Designing a minibinder against a Vibrio acyl-CoA N-acyltransferase

The target was an acyl-CoA N-acyltransferase from Vibrio nigripulchritudo, or possibly one domain of it. The site comprised its N-terminal strand, neighbouring strands and loops, and part of a helix.

Target sequence: MKFRLIKPEHDDFRFHCEQLKTAFANAVDPKTEFEEMRDAVQAQRASFYHLSGKGFSVRFVGQVRDKDYFVWALTGKGIIDATLKGIIPTVKACGYESITYGTYRKGMRRILSGLGFQSIQYQREAVATFHRLEV

Starting binder, 92 residues: MKKNWYKVTVKFDDLNPDDREVVKELLPLMFDPELQVKFEEFFKSKGYVVFIDFTLEIGKSPKIKLTFYLKKKADKKTVKKIIKEFVKELKS

This is the structural model for those sequences.
Amino acid sequence: MKFRLIKPEHDDFRFHCEQLKTAFANAVDPKTEFEEMRDAVQAQRASFYHLSGKGFSVRFVGQVRDKDYFVWALTGKGIIDATLKGIIPTVKACGYESITYGTYRKGMRRILSGLGFQSIQYQREAVATFHRLEV
Amino acid sequence: MKKNWYKVTVKFDDLNPDDREVVKELLPLMFDPELQVKFEEFFKSKGYVVFIDFTLEIGKSPKIKLTFYLKKKADKKTVKKIIKEFVKELKS
């Protein structure tokens, strides 16, 4: 399993951004939300990753929020195993106390619930839902 | 554009005792944009303009691969030395 940091300077940055767009499919304004995320990555306020391996290809954008690691957007193949075997163990190894996922996708909410994440009230007006796990 | 940049690749493996502290201290760099900026600025302070392709492999042990794209030529030993200096700065 391999994490690659996808930087704006990479020749394949646009390609990876296109693959991430499905994370916003159920947002009120998917284009605006995607562009906000992309701008944050370009400004180094967020970090963008391609997590790959046998049976995995997941792209996610995350931010450090004090002792919580926030997964702003995530999509791809093998999300359950990528989260259990890749993202959670690595975030824990870095010393964060929790990981929080934000999602617009109903299927992602079910996955996170099945993995033991708890729903939280992160923003009162958001169409997105938020799910936290103590690590 | 990355025209005329020198490419240097360095690797650190947690299974190698000599690399273990570097792997431990650089692992958060994967996830923290503030540390990523500090790392790039540290190389800039040494006279290098850098672009870094950062890869973490997870298996039985963490392995960190860094590919540096530099405007000024450097060998692997020089790049590794600068990385170890950065790690020492983080711990102080």

The binder's second strand paired with target Met1, Phe3 and Leu5, while its first two helices lay against the adjoining surface. Every structure, gain, loss and neutral result here was computed rather than measured. Each variant was built on, and compared with, the best design so far; substitutions were always in the binder.

1. L27K, V37T, D53E and I58H changed residues touching, respectively, target Ala93 and Cys94, Gln44, Arg4 and His10, and Met1 and Phe3. Predicted affinity fell sharply. His58 hydrogen-bonded to target Thr90 but lost the backbone pairing with Met1, so a frayed strand end may have contributed.

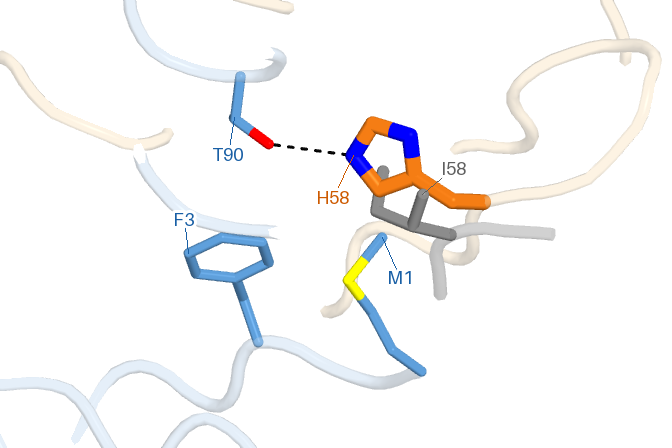
I58H near target Met1, Phe3 and Thr90, with the old side chain gray, the new one orange and target residues blue. Only one of the repeated predictions is pictured each time, with dashes for its possible hydrogen bonds; a bond that most other predictions lack is treated as absent in the text.

2. F31I, P33T, Q36Y and T55Y came together. Binder Phe31 had nestled among target Phe3, Tyr49, Phe60, Tyr69, Thr90 and Cys94; the others had touched Ala46, Ser47 and Lys2, respectively. The predicted effect was strongly negative. The binder could not be placed reliably, leaving the cause unclear.

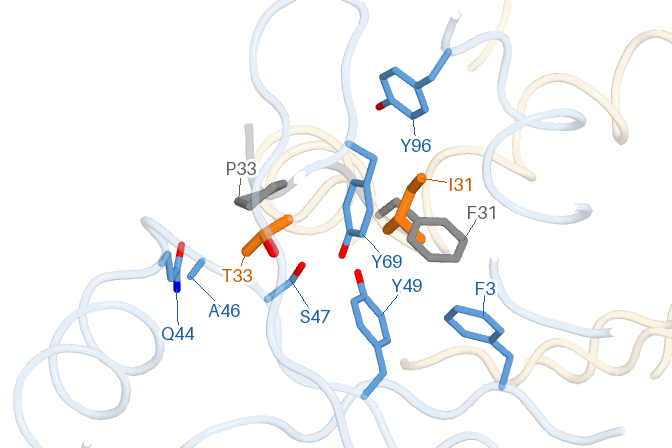
F31I and P33T with target Phe3, Ala46, Tyr49 and Tyr69.

3. P28E, F31N, L56M and E57Q altered a proline grazing target Cys94, the same phenylalanine, and strand residues meeting target Phe3 and Lys2. Computed binding went far down, again without a trustworthy arrangement. A polar asparagine may have suited the hydrophobic pocket poorly.

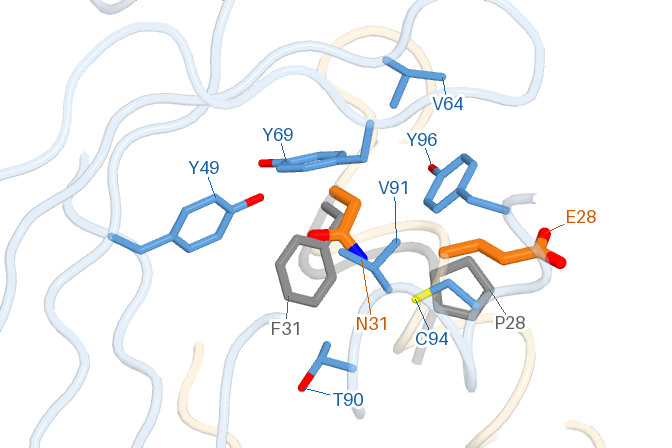
F31N and P28E with target Tyr49, Tyr69, Thr90 and Cys94.

4. P28I alone replaced that first-helix proline beside target Cys94. Predicted affinity rose, and the substitution was kept. Ile28 packed against Cys94, and binder Pro33 reached target Arg45. The larger hydrophobic side chain probably filled space that proline had left open.

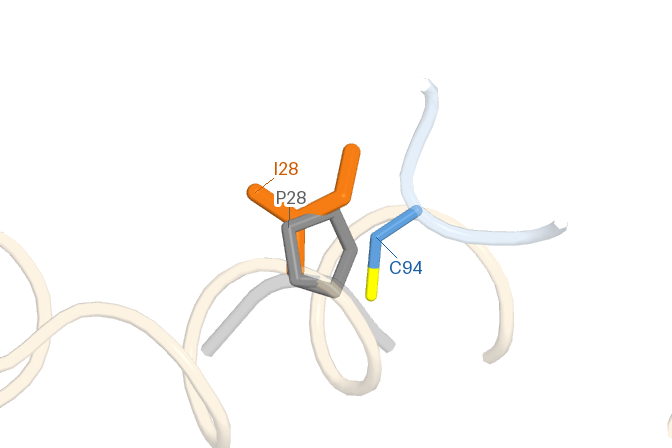
P28I beside target Cys94.

5. L27K and D32I changed a leucine against target Ala93 and Cys94 and a loop aspartate against Val64. Computed binding stayed about level, and neither was kept. Both new residues only brushed the target, suggesting that the original side-chain contacts were dispensable.

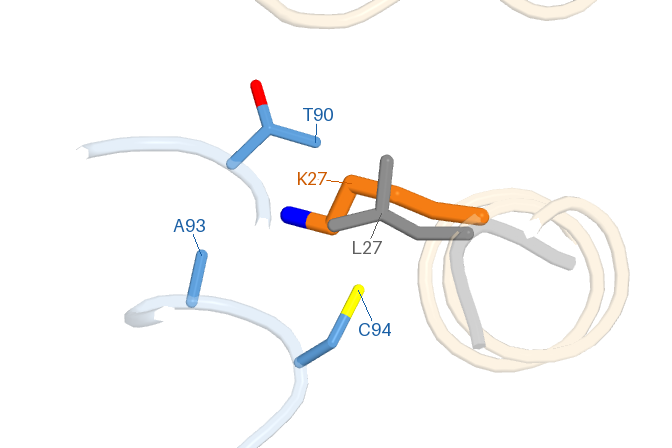
L27K near target Thr90, Ala93 and Cys94.

6. D32N and F68V changed that aspartate and a third-strand residue with no lasting target contact. The pair was expected to help and was carried forward. Asn32 still touched target Val64, while binder Phe31 and Ile52 gained backbone hydrogen bonds to target Tyr96 and His10, respectively. Removing a charge beside hydrophobic residues may have contributed, although neither substitution was tested alone.

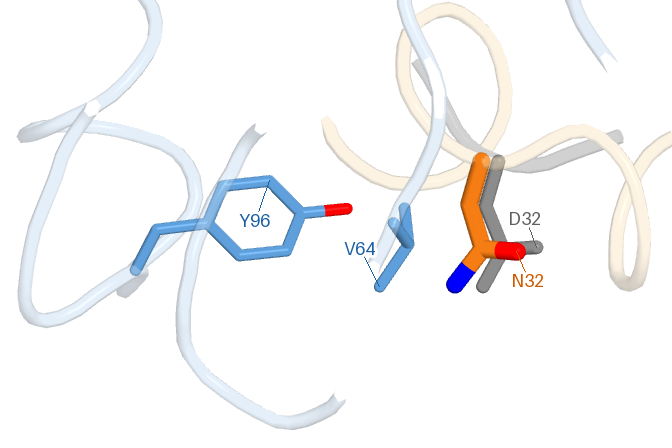
D32N near target Val64 and Tyr96.

7. Q36P and L56R replaced a second-helix glutamine contacting target Leu5 and Ser47, and a leucine that paired with and packed against target Phe3. Predicted affinity fell steeply. Arg56 kept the backbone bond and reached target Thr90 but lost the packing; Pro36 lost the Ser47 hydrogen bond. Either loss could have mattered, as could proline's tendency to distort helices.

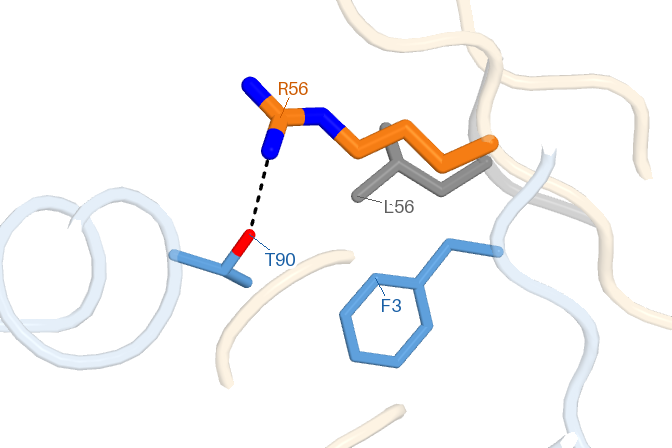
L56R near target Phe3 and Thr90.

8. F51Y added a hydroxyl to a second-strand ring lying against target Glu9 and His10. The predicted effect was neutral, so phenylalanine stayed. Tyrosine made the same contacts, its hydroxyl apparently adding nothing.

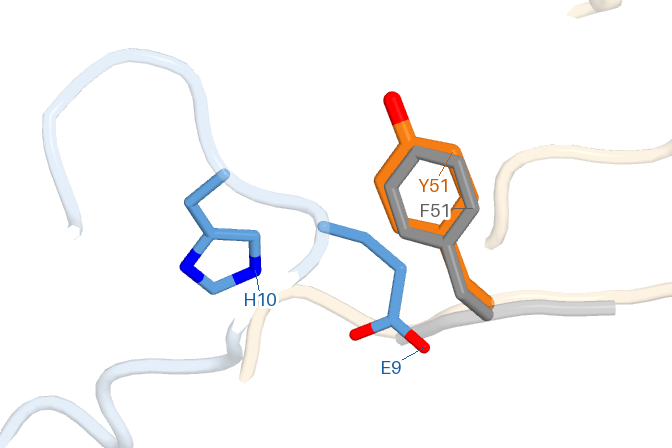
F51Y beside target Glu9 and His10.

9. L27K, F31Y, F54I and L56H changed residues against target Cys94, the aromatic pocket, Leu5 and Phe3, respectively. Together they were expected to hurt badly. Ile54 preserved its contacts, but Tyr31 lost target Tyr69 and His56 stopped packing on Phe3. Weaker hydrophobic packing was a plausible cause.

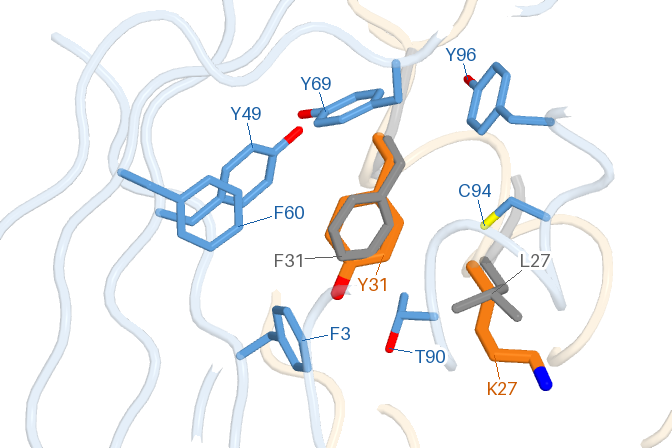
F31Y and L27K with target Phe3, Tyr49, Tyr69 and Cys94.

10. L27I, P33S and D53T changed residues touching, respectively, target Cys94, Arg45 and Ala46, and Arg4 and His10; the accompanying P62K changed one with no stable contact. Computed binding went up, and all four were kept. Ser33 hydrogen-bonded to the backbone of target Gln44 and Arg45, and Thr53 to that of Leu5, while Ile27 and Lys62 only grazed the target. Binder Tyr69 also gained a hydrogen bond to target His10. These bonds may have outweighed the lost Arg4 salt bridge, though no single substitution could be credited.

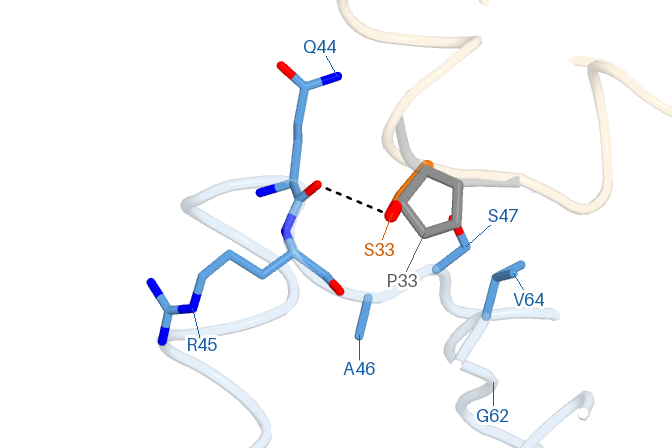
P33S with target Gln44, Arg45 and Ala46.

11. T55G and Y69T replaced the binder's threonine against target Lys2 and its tyrosine against target His10. The predicted effect was negative. Both contacts disappeared, and glycine's flexibility may also have loosened the pairing strand.

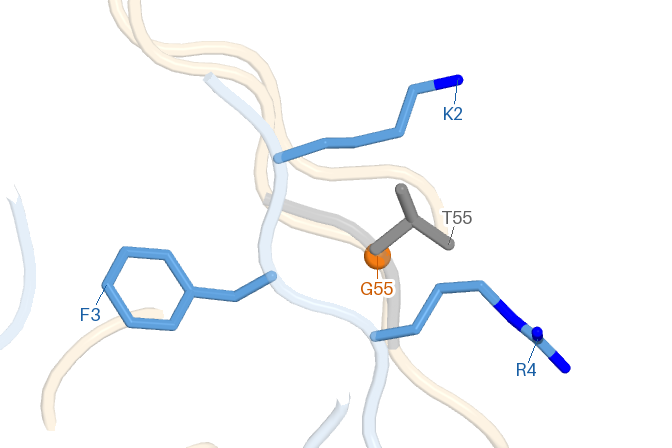
T55G opposite target Lys2, Phe3 and Arg4.

12. F31H and F51L exchanged the binder's pocket phenylalanine and the one resting on target Lys7 and Glu9. Predicted affinity fell a long way. His31 lost target Phe3 and the backbone bond to Tyr96, while Leu51 lost Lys7. The smaller, more polar histidine ring probably filled the pocket less well, but Leu51 may have shared the blame.

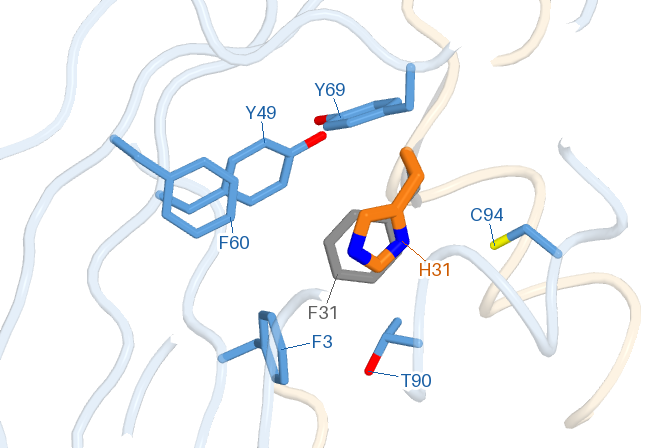
F31H among target Phe3, Tyr49, Tyr69 and Cys94.

13. F54E and L56N replaced hydrophobic residues paired with target Leu5 and Phe3. Computed binding went down sharply. Both backbone pairings vanished, and both new residues touched target Lys2, with Glu54 forming a salt bridge. The strand had apparently shifted, and the charge pair did not compensate.

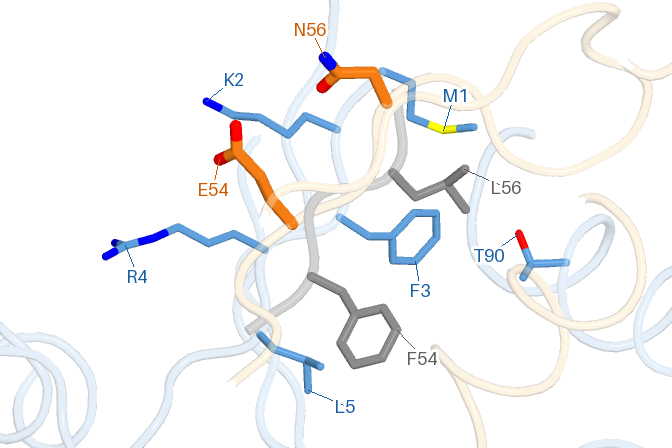
F54E and L56N along target Met1 to Leu5.

14. F31I alone changed the ring then packed against target Phe3, Tyr49, Tyr69, Thr90 and Cys94. It was expected to hurt. Ile31 touched only target Cys94 and Tyr96, and neighbouring binder Met30 lost much of its packing. Hydrophobicity alone seemed insufficient without the ring's reach and shape.

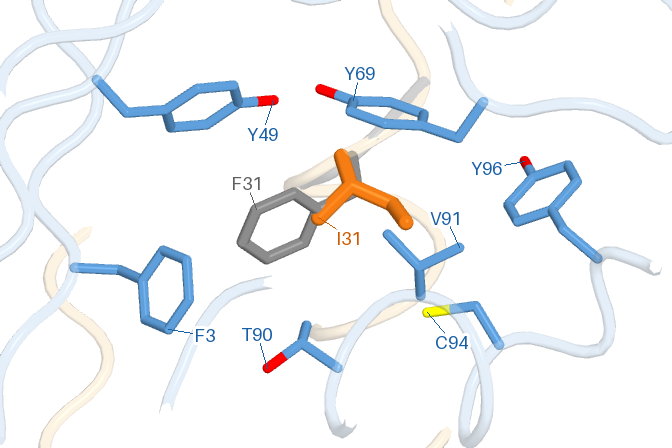
F31I among target Phe3, Tyr49, Cys94 and Tyr96.

15. I52V and L56P changed an isoleucine skimming target Leu5 and Lys7 and the leucine paired with Phe3. The predicted effect was heavily negative. Val52 behaved much like its predecessor; Pro56 still packed on target Phe3 but lost the backbone bond. Proline has no amide hydrogen to donate, making it the likelier cause.

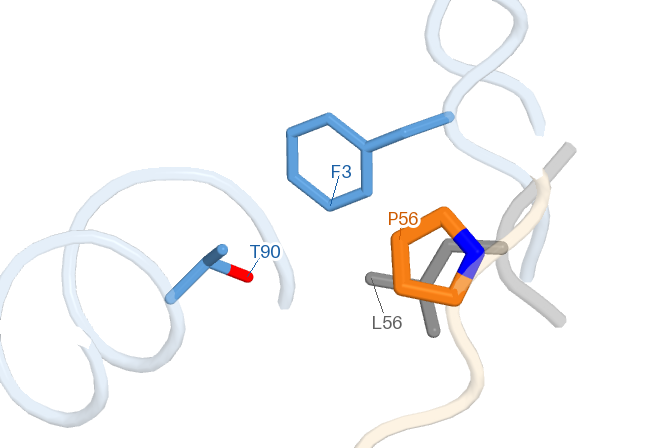
L56P near target Phe3 and Thr90.

16. M30Y and T55I replaced a methionine packed against target Phe3, Arg4, Leu5 and Tyr49, and the threonine against Lys2. Predicted affinity fell substantially. Tyr30 added hydrogen bonds to the target strand's backbone and Ile55 kept its contact, but binder Phe31 and Phe54 lost packing on target Tyr49 and Leu5, respectively. The rigid ring may have crowded its neighbours.

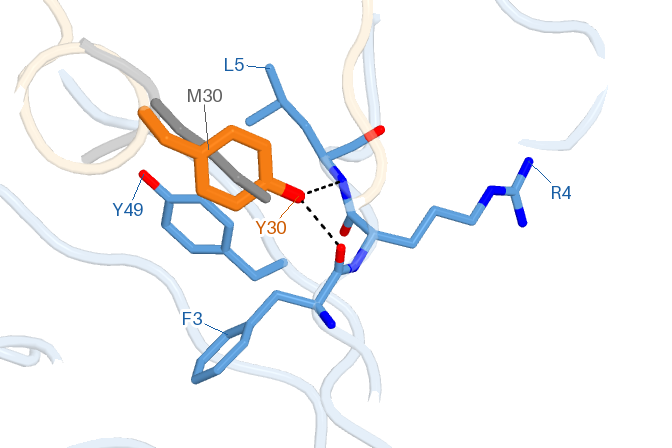
M30Y with target Phe3, Arg4, Leu5 and Tyr49.

17. F31M, I52T, F54V and E57P altered the pocket residue and three strand residues: binder Phe54 had paired with and packed on target Leu5, while Ile52 and Glu57 had only skimmed the target. Computed binding went far down. Met31 kept the pocket contacts but lost the backbone bond to target Tyr96, and Val54 lost its Leu5 packing. Those losses, or a proline in the strand, could have been responsible.

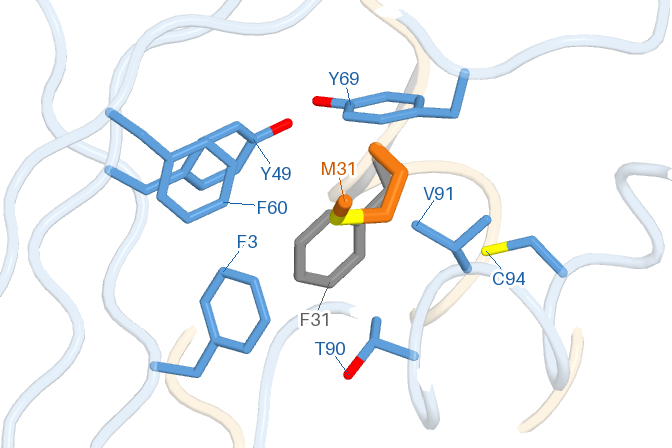
F31M among target Phe3, Tyr49, Tyr69 and Cys94.

Variant 10 was the best overall, carrying L27I, P28I, D32N, P33S, D53T, P62K and F68V. Its predicted affinity was far above that of the starting design, and its interface was modelled with confidence.

Final binder: MKKNWYKVTVKFDDLNPDDREVVKELIILMFNSELQVKFEEFFKSKGYVVFITFTLEIGKSKKIKLTVYLKKKADKKTVKKIIKEFVKELKS

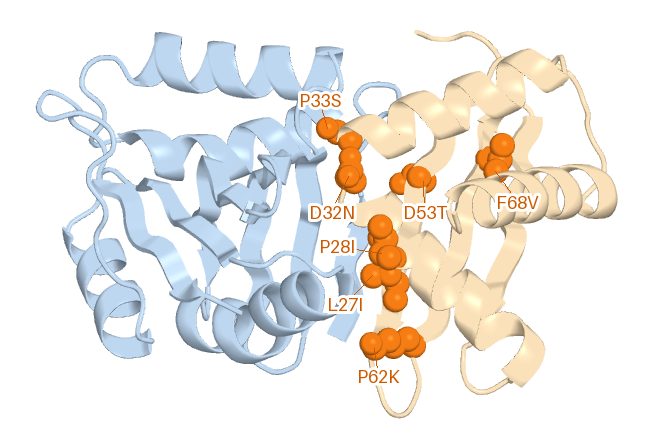
The final complex, with the target pale blue, the binder pale orange and side chains that differ from the start as orange spheres.

The predictions favored a hydrophobic core beside an intact strand pairing. Binder Phe31 filled the pocket lined by target Phe3, Tyr49, Tyr69, Thr90 and Cys94, supported by flexible Met30 and by Ile28 against Cys94. Binder Phe54, Leu56 and Ile58 supplied backbone bonds and hydrophobic packing along target Leu5, Phe3 and Met1.

Around that core, the favored design had neutral Asn32, small hydroxyl side chains at binder positions 33 and 53 for bonding to target backbone, and aromatic residues at 51 and 69. It also kept binder Gln36 bonded to target Ser47 and Glu40 paired with target Lys7. The predictions argued against replacing Phe31 and, less certainly because those substitutions came in groups, against tyrosine at binder position 30, polar residues at 54, 56 or 58, and proline or glycine in the pairing strand.